The surface this antibody Fv covers is mostly helical, with a tyrosine and a pair of leucines set among glutamines and positively charged side chains. It belongs to a Mor transcription activator family protein from Lachnospiraceae.

The target sequence: MSYKKADKILPKELLEMIQQYVEGESIYIPRRTEHRRSWGDGTGIRQEIAARNSMLYRDYQDGTDPHRLADKYCLSLKSVQRILLQERRK

The starting binder: VH: EVQLVQSGAEVKKPGESLKISCKGSGYTFTDYAIGWVRQMPGKGLEWMGDIIIEDDEPYYSEKFKVQVTISADKSISTAYLQWSSLKASDTAMYYCARVQSIVSGNLAYWGQGTLVTVSS VL: DIVMTQTPLSLSVTPGQPASISCRSSQSLLDPGGKNYLHWYLQKPGQSPQLLIYEASNRFEGVPDRFSGSGSGTDFTLKISRVEAEDVGVYYCMQAIQPPYTFGQGTKVEIK

All structures and binding effects here are computed rather than measured, so they may be mistaken. Binder residues are marked VH or VL and numbered sequentially along each chain, while unmarked residues belong to the target. Each trial alters the template, meaning the best design so far.

Does VH D55W + VL Y37V do anything to binding at all? VH D55 forms a salt bridge with R82, while VL Y37 hydrogen-bonds to Y60 and rests against R88. The pair is predicted to be neutral, so the template stays. The tryptophan lies against R82, and the valine makes no lasting contact. New salt bridges, from VH D31 to K78 and VH E57 to R82, may offset the losses.

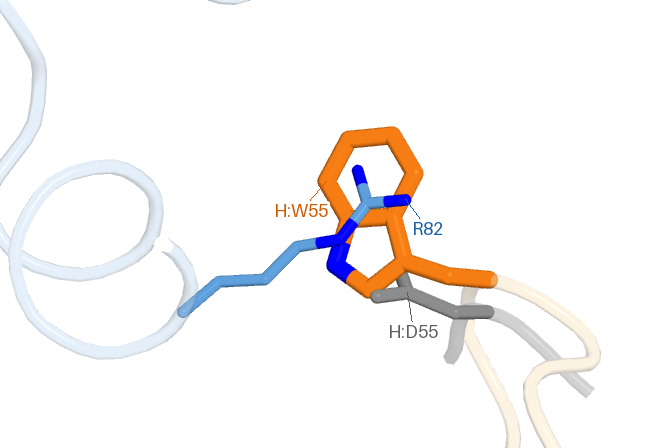
VH D55W beside R82, with the old side chain gray, the new one orange and the target blue. Each close-up shows one of several predicted models, with close polar atoms joined by dashes; a bond that most other predictions lack is treated as absent in the text.

What happens when the binder carries VH S101N + VH V103L? In CDR-H3, the serine has no stable partner, while the valine touches Q81 and makes a backbone hydrogen bond to R88. Predicted binding improves, and this becomes the template. The asparagine grazes Q81, and the leucine keeps the backbone bond while settling against L84 and R88. Its longer reach plausibly buries more nonpolar surface, though either change could be responsible.

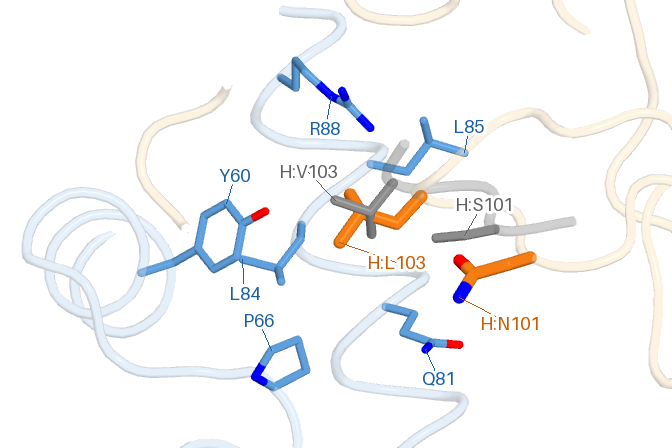
VH S101N + VH V103L among Y60, Q81, L84 and R88.

Does VH I102V help or harm? The isoleucine sits in CDR-H3 against Q81, R82 and L85. The change is predicted to help and is carried forward. Valine holds on to Q81 and L85, while VH D55 and VH E57 gain hydrogen bonds to Q86 and a few other contacts lapse. Removing a methyl group may let the neighboring loops seat better.

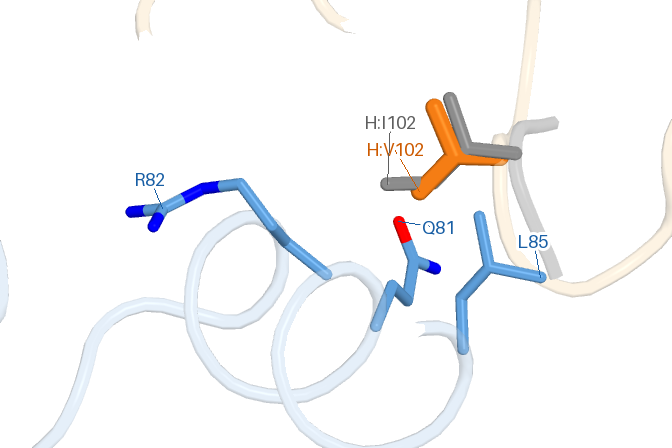
VH I102V against Q81, R82 and L85.

Does VL Y37F outperform the template? By now this CDR-L1 tyrosine only skims Y60 and R88. Yes, the variant is computed to bind better, and it becomes the template. Phenylalanine skims the same residues, so the contacts do not explain the gain. Perhaps a hydroxyl with no good partner is costly to take out of water.

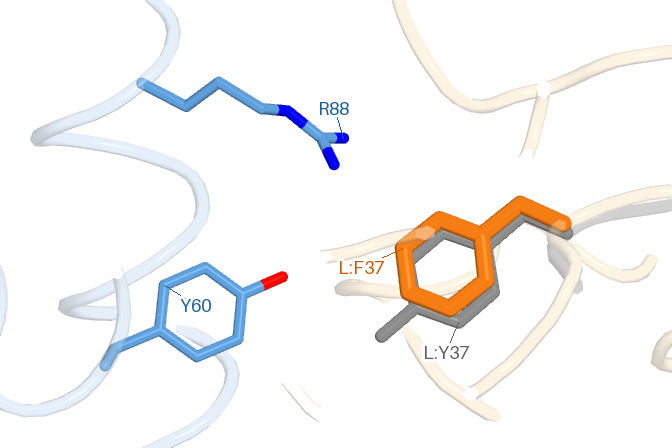
VL Y37F near Y60 and R88.

Is VL Y101N affinity-enhancing, affinity-reducing or affinity-neutral? The tyrosine, in CDR-L3, hydrogen-bonds to R89. The prediction is neutral, and the template stands. Asparagine makes no regular contact with the target, which suggests that this bond is dispensable.

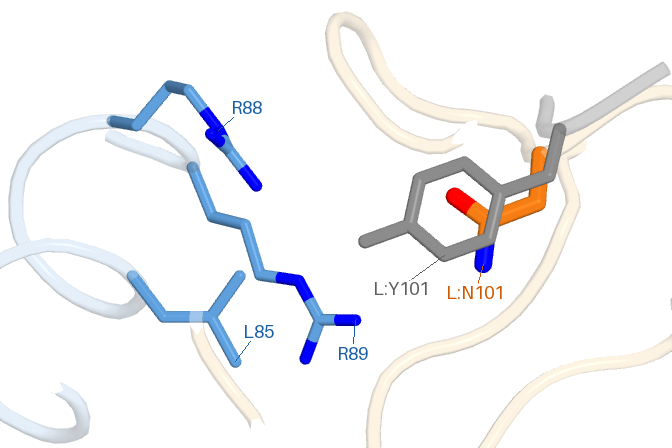
VL Y101N near L85, R88 and R89.

Does VL D31I disrupt association with the target? This CDR-L1 aspartate lies against Y60 and hydrogen-bonds to it. Yes, modelled association weakens, and the aspartate stays. Isoleucine only brushes Y60, and the template's hydrogen bond from VH N101 to Q81 also disappears. The position seems to favor a hydrogen-bond acceptor, which a hydrocarbon side chain cannot supply.

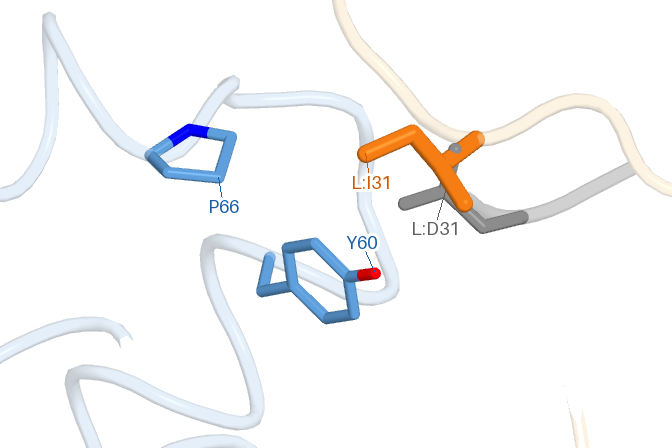
VL D31I beside Y60 and P66.

Does VH V102L + VL I97W make any difference? In the template, the valine nestles among Q81, R82 and L85, and the CDR-L3 isoleucine makes a backbone hydrogen bond to R88. Yes, predicted binding weakens, and the pair is dropped. Tryptophan keeps that bond and leans on R88, but leucine retains only R82, and VH N101 loses its bond to Q81. Leucine's shape may fit the helix poorly, although the tryptophan could share the blame.

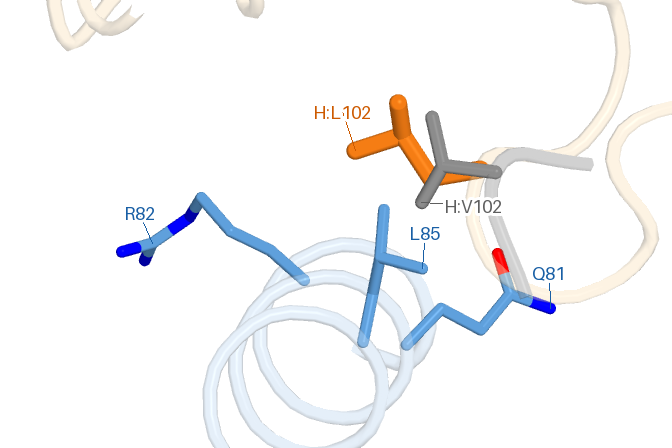
VH V102L with Q81, R82 and L85.

What becomes of binding with VH D55V + VL A96G? The CDR-H2 aspartate pairs with the charge of R82 and hydrogen-bonds to Q86, while the CDR-L3 alanine just reaches R88. Binding is expected to stay level, so the template is unchanged. Valine grazes Q86, and glycine remains at the edge of R88. A new contact between VH I52 and L85 may compensate for the missing polar bonds.

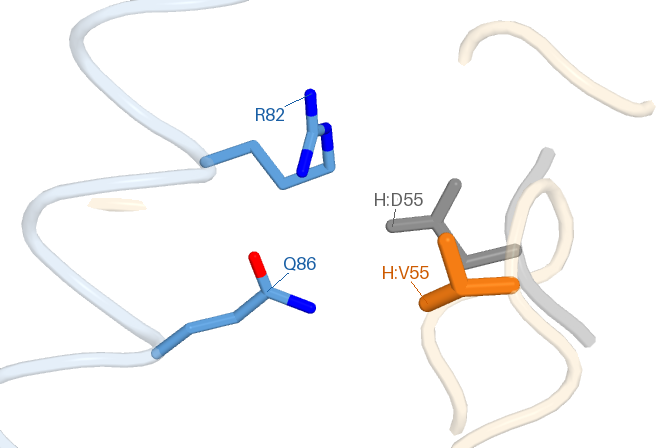
VH D55V beside R82 and Q86.

Is VH Y32F + VL D31I a help or a hindrance? The CDR-H1 tyrosine lightly touches K78, and the aspartate bonds to Y60. The pair harms predicted binding and is set aside. Phenylalanine loses touch with K78, isoleucine scarcely meets Y60, and the Q81 hydrogen bond goes again. Since VL D31I is unfavorable alone, it may be enough to account for this.

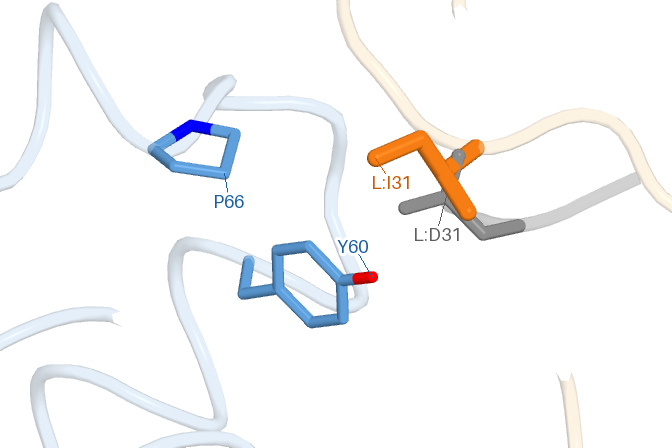
VL D31I, from the paired variant, near Y60 and P66.

Does VH D31R + VH L103K beat the template? The CDR-H1 aspartate sits near the similarly charged E23, while the leucine contacts Y60, Q81 and L84 and bonds to R88 through the backbone. No, it is predicted to bind far worse and is discarded. The variant cannot be placed reliably on the target, so its contacts are unknown. Lysine would bring charge into a largely nonpolar spot, and both changes add positive charge against an arginine-rich surface, either of which could hurt.

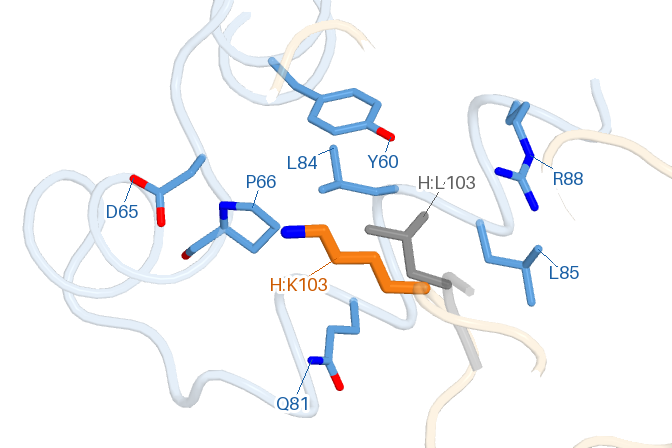
VH L103K laid onto the template's pose, near Y60, Q81, L84 and R88.

Does VH Y32F + VL Y101F raise affinity, lower it or leave it alone? The first tyrosine brushes K78, and the second hydrogen-bonds to R89. Computed affinity falls, so both tyrosines stay. Each phenylalanine makes only glancing contact with the same partner, and VH N101 loses its bond to Q81. The missing R89 bond is an unlikely explanation by itself, because VL Y101N gives it up without apparent cost.

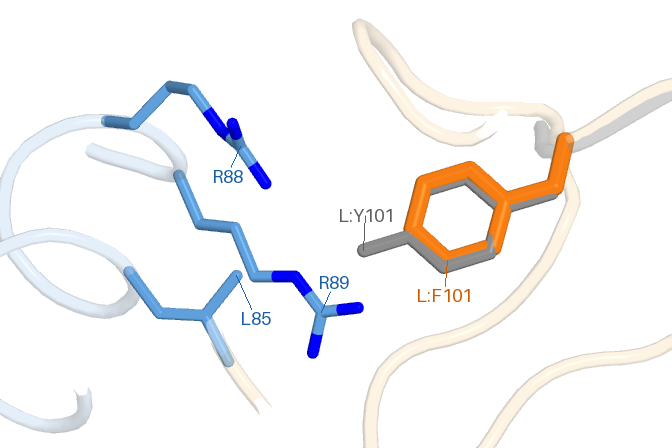
VL Y101F near L85, R88 and R89.

Does VH N101P disturb the complex? The asparagine supplies CDR-H3's hydrogen bond to Q81. Yes, predicted association is severely disrupted, and the change is rejected. Proline still touches Q81 but offers no polar side chain. It also restricts the backbone, which may strain the loop.

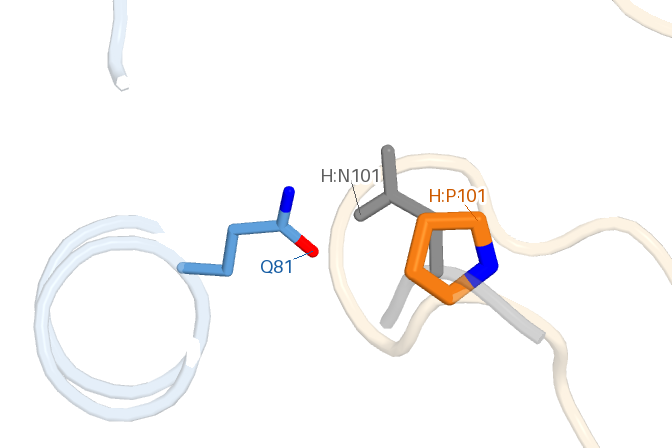
VH N101P beside Q81.

Does VH V102I affect binding at all? The valine contacts Q81, R82 and L85. Yes, modelled binding weakens, and valine is kept. Isoleucine meets the same residues, but the neighboring VH N101 loses its hydrogen bond. This agrees with the opposite swap earlier and suggests that extra bulk nudges the loop out of place.

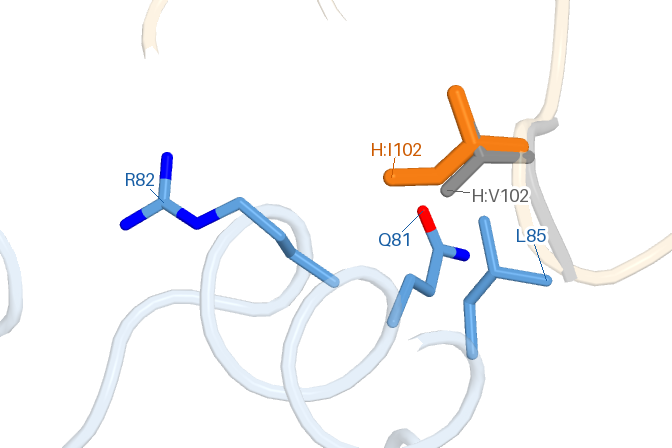
VH V102I against Q81, R82 and L85.

How does binding fare with VH D55N + VH L103M? The aspartate engages R82 and Q86, and the leucine lies against Y60, Q81 and L84. Predicted binding deteriorates sharply, and the template holds. Asparagine only skims its partners, methionine keeps the leucine's contacts and adds packing against R88, and the Q81 hydrogen bond is lost. Other pairs replace VH D55 without harm, so the flexible methionine or the combination may be at fault. The contacts hardly explain so large a drop.

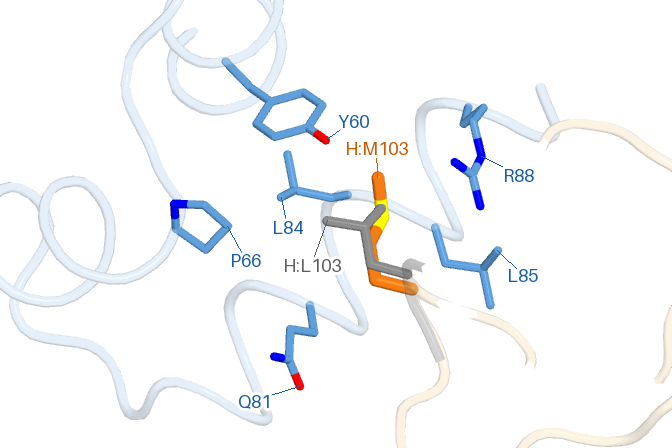
VH L103M among Y60, Q81, L84 and R88.

Does VH D50Y + VH D55S help or harm? These CDR-H2 aspartates form salt bridges with R89 and R82 respectively, and the second also bonds to Q86. The predicted harm is large, and neither change is kept. No trustworthy arrangement of the complex emerges. Losing both acids probably weakens attraction to the arginines, and the bulky tyrosine may crowd the interface, but the trial cannot separate these effects.

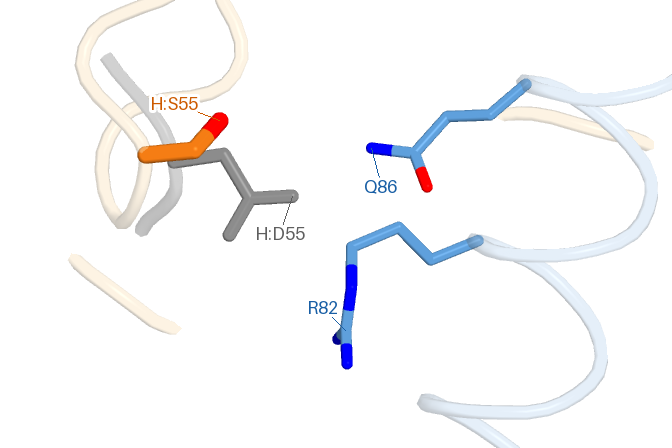
VH D55S laid onto the template's pose, beside R82 and Q86.

The best design overall carries VH S101N + VH I102V + VH V103L + VL Y37F. It is predicted to bind far better than the start, with a confidently modelled interface.

Its sequence: VH: EVQLVQSGAEVKKPGESLKISCKGSGYTFTDYAIGWVRQMPGKGLEWMGDIIIEDDEPYYSEKFKVQVTISADKSISTAYLQWSSLKASDTAMYYCARVQNVLSGNLAYWGQGTLVTVSS VL: DIVMTQTPLSLSVTPGQPASISCRSSQSLLDPGGKNFLHWYLQKPGQSPQLLIYEASNRFEGVPDRFSGSGSGTDFTLKISRVEAEDVGVYYCMQAIQPPYTFGQGTKVEIK

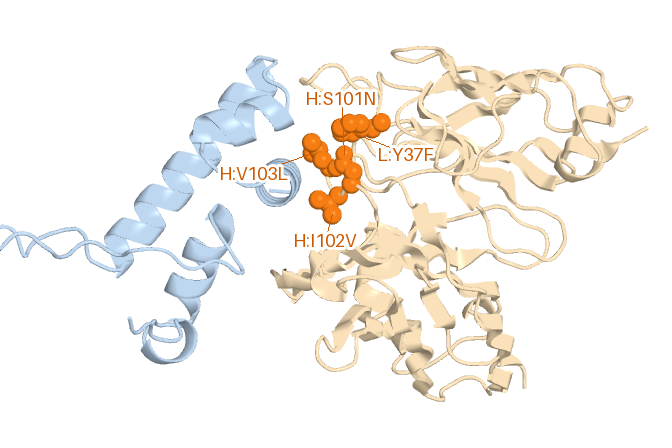
The final complex, with the target pale blue, the binder pale orange and the changed side chains as orange spheres.

Against this target, the predictions favor a closely fitted CDR-H3: asparagine at VH 101 to bond with Q81, a compact valine at VH 102 against Q81, R82 and L85, and leucine at VH 103 against Y60 and L84. The Q81 bond is missing from every weaker variant that can be placed on the target, though it may be a sign of good seating rather than its cause. Near Y60, they favor aspartate at VL 31 and phenylalanine at VL 37.

An acidic CDR-H2 suits the arginines, with VH D50 facing R89 and VH E54 and VH D55 facing R82, while VH L103 and VL I97 hold R88 through backbone bonds. VH 55 and VL 101 show some tolerance, depending on the replacement and what accompanies it. The predictions argue against proline at VH 101, extra bulk at VH 102 and isoleucine at VL 31. On the less direct evidence of paired changes, they also discourage replacing VH L103, adding positive charge, or removing VH D50 and VH D55 together.